# Point mutations in a nanobody against a DUF3301 protein

The starting design is a 115-residue nanobody (VHH) modelled against a DUF3301 domain-containing protein from Pseudomonadota. Its CDR2 sits where a target helix meets neighbouring strands, while its CDR3 lies over adjacent loops. All structures and binding outcomes here are computational predictions, not measurements.

Target: MENLLLLGLIGLGVWFWLDSMNARERAVAAAIRACKEINVQFLDQTVALESLKPARNANGHLVWRRTYGFEYSLQGVERRRGRAILRGRVLEQVQLDTDDGAIIEQYE

Starting design: QLQLVESGGGLVQAGGSMRLSCAASRNNSQYIMGWHRQAPGKQRELVAKILDRFTNYADSVKGRFTISRDNTKNTVYLQMNSLKVEDTAVYYCAAYQLNTEQRYWGQGTQVTVSS

The two are predicted to dock like this:
């Protein structure tokens, strides 16, 4: 009995780690794509998880809603912030902060 | 230097629709293009802005107005649906260049919504 509970906990831990790594990889890809679209430079190694909340996906299943912060530069000098929001494995939104206010791309 | 020319304004009945156009004098793909409006006695306010697939709308127009662009014509459009009397204002096209922090304005077009 106790060995089955320990195996279950290890399995949940491995699943969460894999789910988290997958989500981060998708957030990095989204940040790179967004920065290319507006011709700014994504700053590597700036992606950090800012929020982790339970949510439901389009099918009603319980998933994690993760908000990743990242940074980009204008001409290598000025740093600005962006955010990528994932609902499970599905990109929900990318936001880029600019001097003229935020701009947002919504995904379905 | 970027020049912006608005067109499409006029008089419309409440509940109606209207489309504004803003033609740029040269390629505007790297500019945040947008529409602002100024009602009599009020400050100019943002209505909507667009850069590539990124947008932002004022809360008062979400769901009613849609900003779009035609890259081949260097033109930005504002489709205004379900117009209300409070939408009456001069609508200005604006362009903002991120790298230089330069902003350019058009001369404006009057939109009047009658009840």
């Amino acid at each position: 009995m106790e060995n089955l509970l320990l195996l279950g906990l290890i399995g949940l831990g491995v699943w969460f780690w894999l789910d988290s790594m997958n989500a981060r990889e998708r957030a990095v890809a989204a940040a790179i794509r967004a920065c290319k679209e507006i011709n700014v430079q994504f700053l590597d190694q700036t992606v950090a998880l800012e929020s982790l909340k339970p949510a439901r996906n389009a099918n009603g299943h319980l998933v994690w809603r993760r908000t990743y912060g990242f940074e980009y530069s204008l001409q290598g000098v000025e740093r600005r912030r962006g955010r990528a929001i994932l609902r499970g494995r599905v990109l929900e939104q990318v936001q880029l902060d600019t001097d003229d206010g935020a701009i947002i791309e919504q995904y379905e | 230097q970027l020049q912006l020319v608005e067109s499409g304004g006029g008089l419309v009945q409440a509940g109606g629709s209207m489309r504004l156009s803003c033609a740029a004098s040269r390629n505007n793909s790297q500019y945040i293009m947008g529409w602002h409006r100024q009602a009599p006695g009020k400050q100019r306010e943002l209505v909507a802005k667009i850069l590539d697939r990124f947008t932002n709308y004022a809360d008062s127009v979400k769901g009613r107005f849609t900003i779009s662009r035609d890259n081949t014509k260097n033109t930005v459009y504002l489709q205004m649906n379900s117009l209300k009397v409070e939408d009456t204002a001069v609508y200005y096209c604006a362009a903002y260049q991120l790298n230089t922090e330069q902003r350019y304005w058009g001369q404006g077009t009057q939109v009047t919504v009658s009840s």

Residues are numbered sequentially along each chain, not by an antibody scheme. The binder's L51 and F54 cover a hydrophobic patch around target I38 and I103, and its R53 pairs with target E37 and E105. Binder K49, Y96 and R103 gather around D100, in an acidic target loop, while binder I32 and L98 rest on that loop's T98.

## 1. L51→F

For L51→F in CDR2, the model expects binding to fall sharply relative to the start. Leucine fits against target I38 and I103, whereas the phenylalanine design cannot be placed reliably. The ring is hydrophobic too, but probably too bulky for this space.

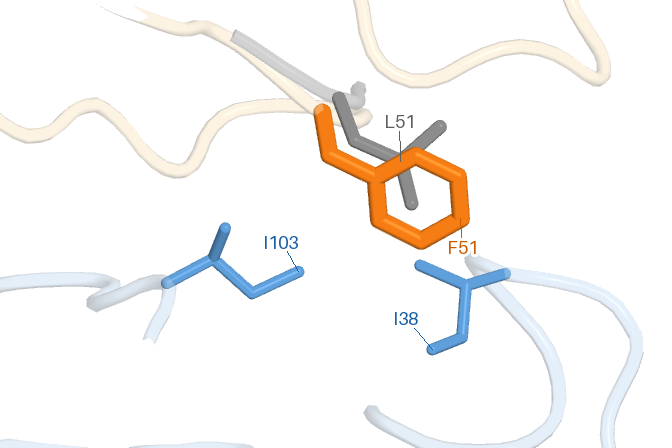
L51→F laid onto the earlier pose, with the old side chain gray, the new one orange and target I38 and I103 blue. In every panel, a dashed line is a polar contact in that particular model; the text counts only contacts that most of the models share.

## 2. R53→N

With R53→N in CDR2, the nanobody is predicted to bind far worse than the start. Arginine forms salt bridges with target E37 and E105, despite the positive target R33 nearby. Short, neutral asparagine cannot replace them, which may explain why no dependable binding mode emerges.

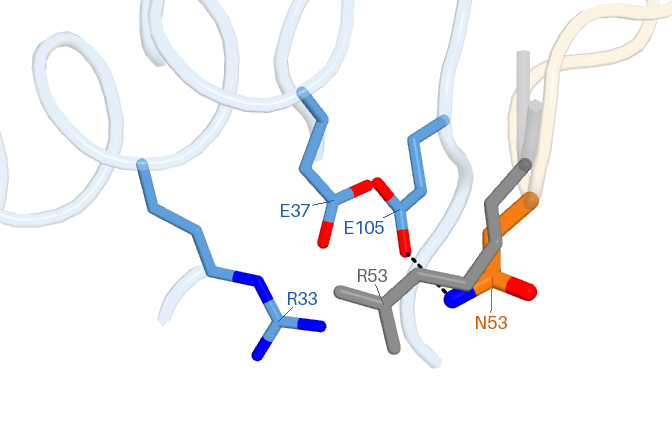
R53→N beside target R33, E37 and E105.

## 3. I32→R

I32→R in CDR1 leaves predicted affinity far below that of the start. Isoleucine rests on target T98, and with arginine the binder's placement becomes uncertain. Although the target loop is acidic, this spot may lack room for a long, charged side chain.

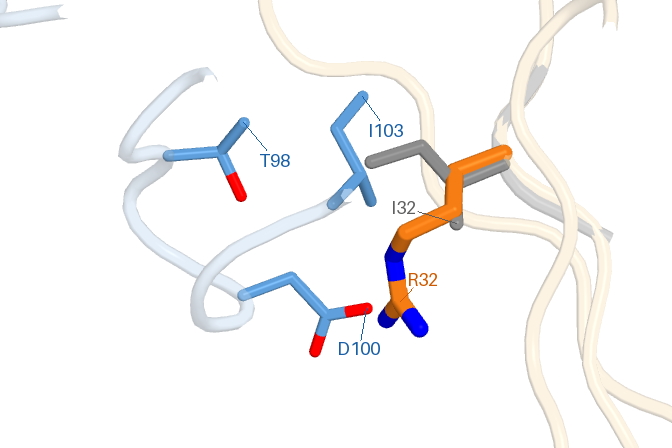
I32→R overlaid on the earlier pose, with target T98, D100 and I103.

## 4. R53→K

For R53→K, the model expects a steep drop in binding from the start. Lysine keeps the positive charge, yet yields no convincing complex. Bridging target E37 and E105 therefore seems to need arginine's reach or its broad, hydrogen-bonding guanidinium group.

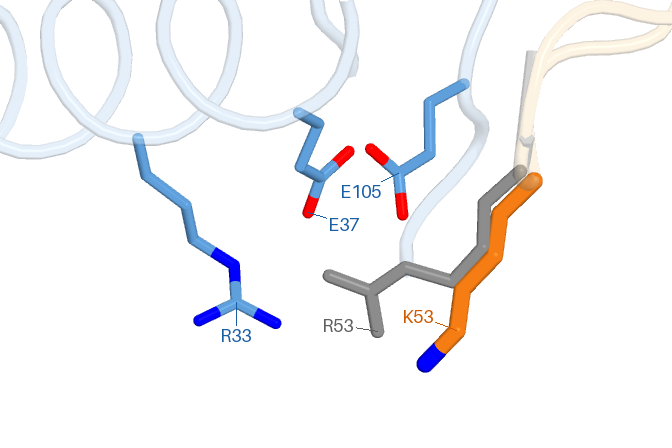
R53→K overlaid on the earlier pose, with target R33, E37 and E105.

## 5. N99→Q

With N99→Q in CDR3, the nanobody is predicted to bind better than the start. Asparagine only grazes target L74 and Q75. Glutamine lies against target Q75 and hydrogen-bonds both to it and to the backbone of target N39, so its extra methylene probably brings the amide within reach. The mutation is carried forward.

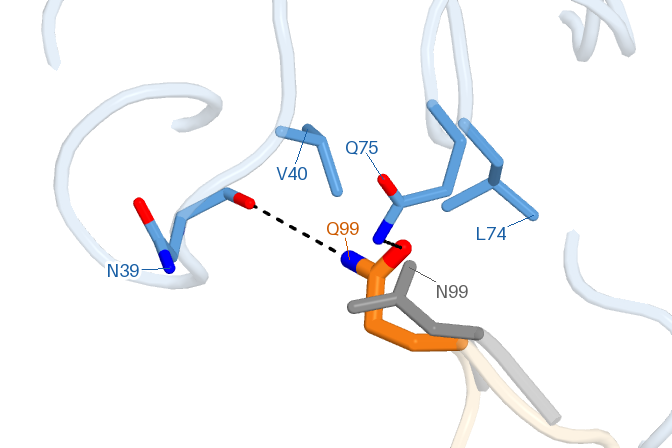
N99→Q among target N39, V40, L74 and Q75.

## 6. T55→L

T55→L in CDR2 lowers predicted affinity relative to the best design so far. The backbone hydrogen bond to target I104 survives, and binder I32 even gains contact with target I103. These contacts do not explain the loss, and threonine stays.

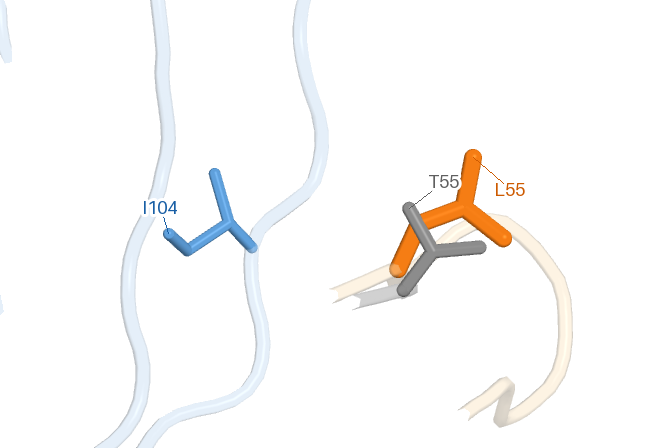
T55→L next to target I104.

## 7. F54→L

For F54→L in CDR2, the model expects much weaker binding. Phenylalanine nestles between A34 and I38 of the target helix and V94, L96, I103, I104 and E105 of its strands. The leucine design has no reliable docked position, suggesting that a smaller aliphatic side chain cannot fill this pocket.

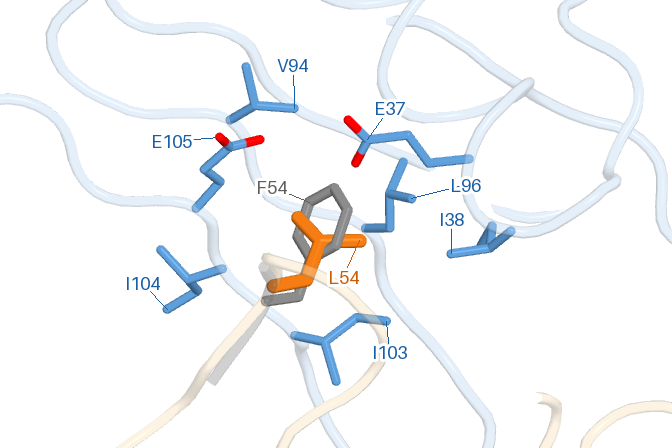
F54→L among target E37, I38, V94, L96, I103, I104 and E105.

## 8. E101→K

With E101→K in CDR3, the nanobody is predicted to bind better than the best design so far. Glutamate pairs with target R80 but sits close to the acidic target E78 and D99. Lysine reverses this, forming salt bridges with the acids, which apparently outweigh repulsion from R80. The backbone of binder Q99 also gains a hydrogen bond to target Q75. The mutation is kept alongside N99→Q.

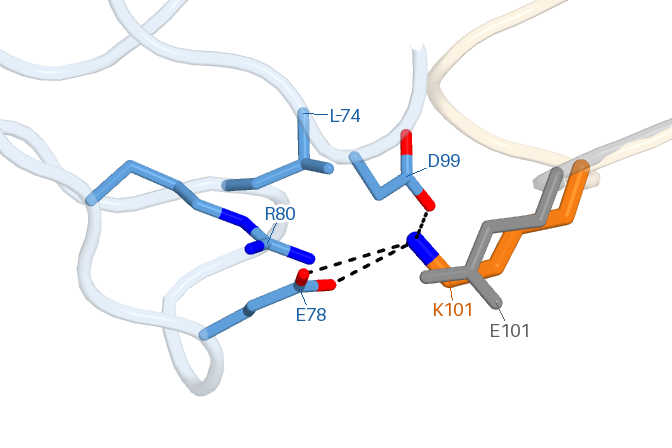
E101→K with target L74, E78, R80 and D99.

## 9. F54→W

F54→W reduces predicted affinity relative to the best design so far. Tryptophan keeps most of the pocket contacts and adds a hydrogen bond to target E37, but loses target I38. Binder L51 also comes away from target I103, and binder Q99 no longer packs against target Q75. The larger ring may push the surrounding interface out of place.

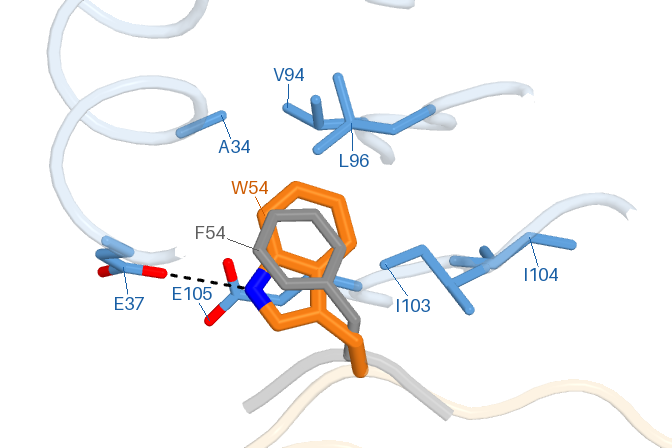
F54→W among target A34, E37, V94, L96, I103, I104 and E105.

## 10. K49→F

For K49→F in CDR2, the model expects binding to fall steeply. Lysine forms a salt bridge with target D100, hydrogen-bonds to its backbone and leans on target I103. Phenylalanine merely brushes D100, and its lack of both charge and a hydrogen-bond donor is the likely cause of the drop.

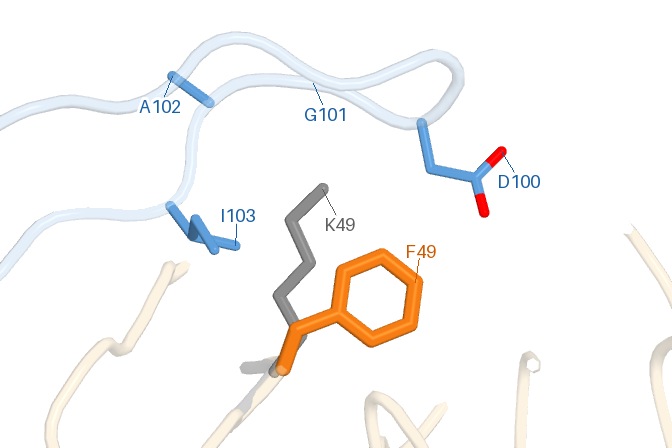
K49→F beside target D100, G101, A102 and I103.

## 11. I32→H

With I32→H, the nanobody is predicted to bind far worse. In the best design so far, isoleucine makes only glancing contact with target T98 and D100, yet histidine leaves the complex poorly defined. Such light contacts do not account for the effect, although the arginine result also suggests that larger, polar side chains fit badly here.

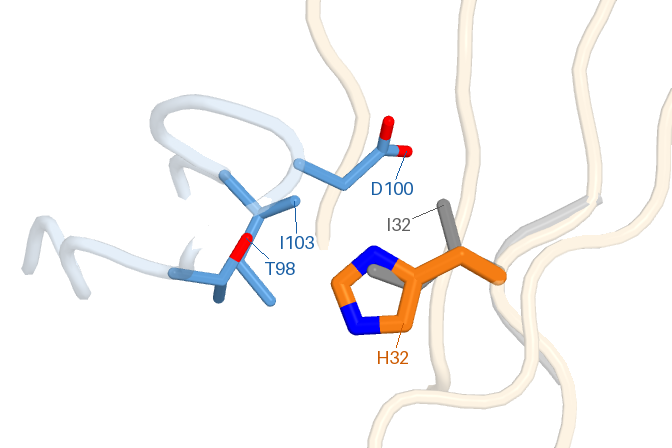
I32→H overlaid on the earlier pose, with target T98, D100 and I103.

## 12. L98→T

The binder mutation L98→T, in CDR3, diminishes predicted affinity. Leucine packs against target L74 and T98, whereas the new threonine only skims target L74 and D99. Binder K49 also loses its salt bridge to target D100. The shorter, more polar side chain probably leaves this surface less well covered.

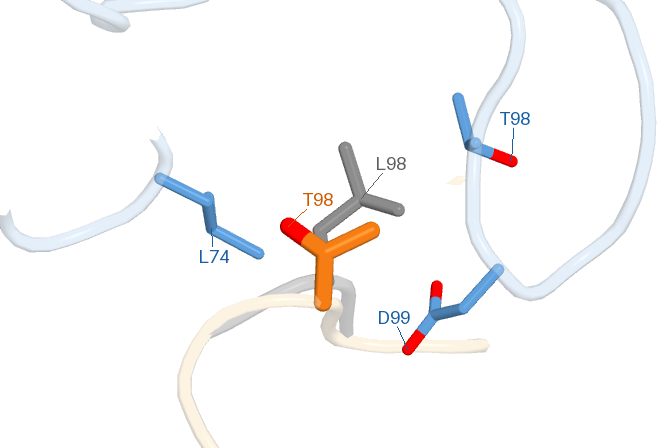
Binder L98→T with target L74, T98 and D99.

## 13. K101→N

For K101→N, the model expects binding to weaken. Asparagine gives up the salt bridges and scarcely reaches target E78 and D99, while binder Y96 loses its hydrogen bond and packing with D99. Binder Q99 regains a hydrogen bond to the backbone of target N39, a contact that comes and goes between designs. The result supports a role for positive charge at 101, and lysine stays.

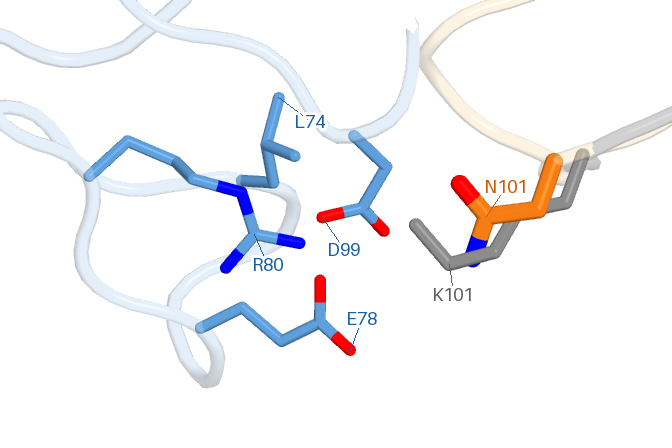
K101→N with target L74, E78, R80 and D99.

## 14. Y96→F

With Y96→F in CDR3, the nanobody is predicted to bind better than the best design so far. Removing the hydroxyl costs a hydrogen bond to target D99, but the ring still rests on target D99 and D100. Binder I32 settles back onto target T98, and binder Q99 gains hydrogen bonds to the backbones of target N39 and Q75. The benefit may come from this closer fit elsewhere. The mutation joins N99→Q and E101→K.

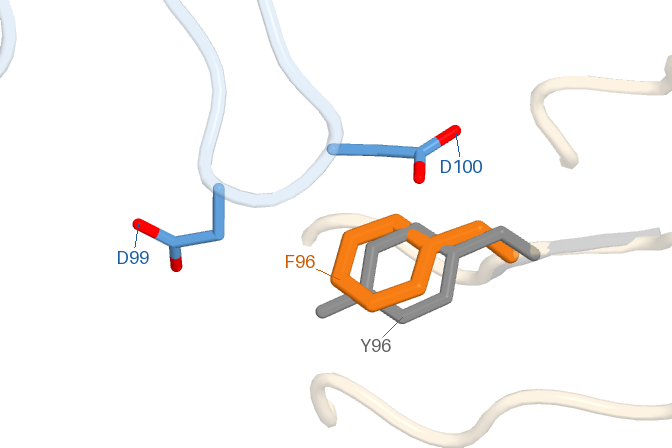
Y96→F against target D99 and D100.

## 15. F54→H

F54→H leaves predicted affinity far below that of the best design so far. Phenylalanine's extensive packing between the target helix and strands gives way to an uncertain placement. Histidine is aromatic, but probably too small and polar for this pocket.

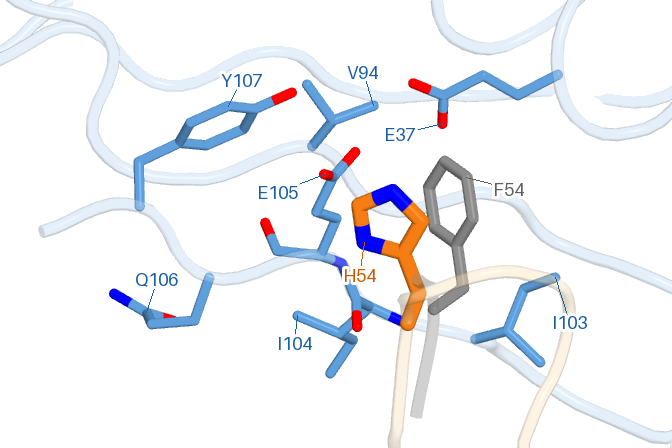
F54→H overlaid on the earlier pose, with target E37, V94 and I103 through Y107.

## 16. Q30→K

For Q30→K in CDR1, the model expects binding to stay about the same. Glutamine only just reaches target I38 and N39, and lysine makes no consistent contact, so there seems little to gain or lose at this edge of the interface. The mutation is not kept.

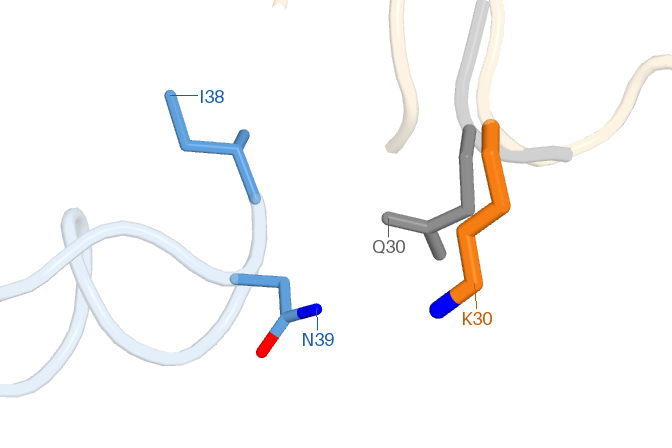
Q30→K near target I38 and N39.

## The final design

Design 14, carrying Y96→F, N99→Q and E101→K, is the best overall. Its interface is modelled with confidence, and it is predicted to bind far better than the start.

Final design: QLQLVESGGGLVQAGGSMRLSCAASRNNSQYIMGWHRQAPGKQRELVAKILDRFTNYADSVKGRFTISRDNTKNTVYLQMNSLKVEDTAVYYCAAFQLQTKQRYWGQGTQVTVSS

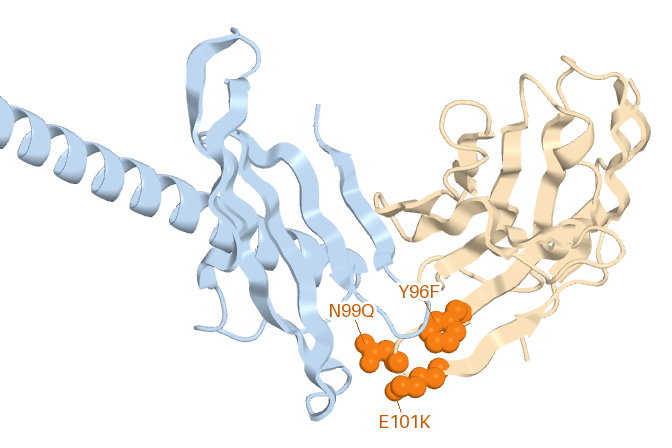
The whole final complex, with the target pale blue, the binder pale orange and side chains that differ from the start as orange spheres.

## What this target wants from a binder

In the binder's CDR2, the predictions favor closely fitted side chains: phenylalanine at 54 in the pocket between helix and strands, leucine at 51 beside it, arginine at 53 between target E37 and E105, and lysine at 49 facing target D100. They also prefer threonine to leucine at 55, and isoleucine to arginine or histidine at 32 in CDR1, for less clear reasons.

In CDR3, where all the predicted gains arise, they favor phenylalanine at 96 and leucine at 98 against the target's T98–D100 loop, glutamine at 99 reaching target N39 and Q75, and lysine at 101 facing target E78 and D99.

The predictions argue against resizing the side chain at binder position 54, adding bulk at 51, shortening 98 or 99, and removing positive charge at 49, 53 or 101. Matching the chemical class is not enough: even arginine to lysine at 53 is predicted to weaken binding greatly.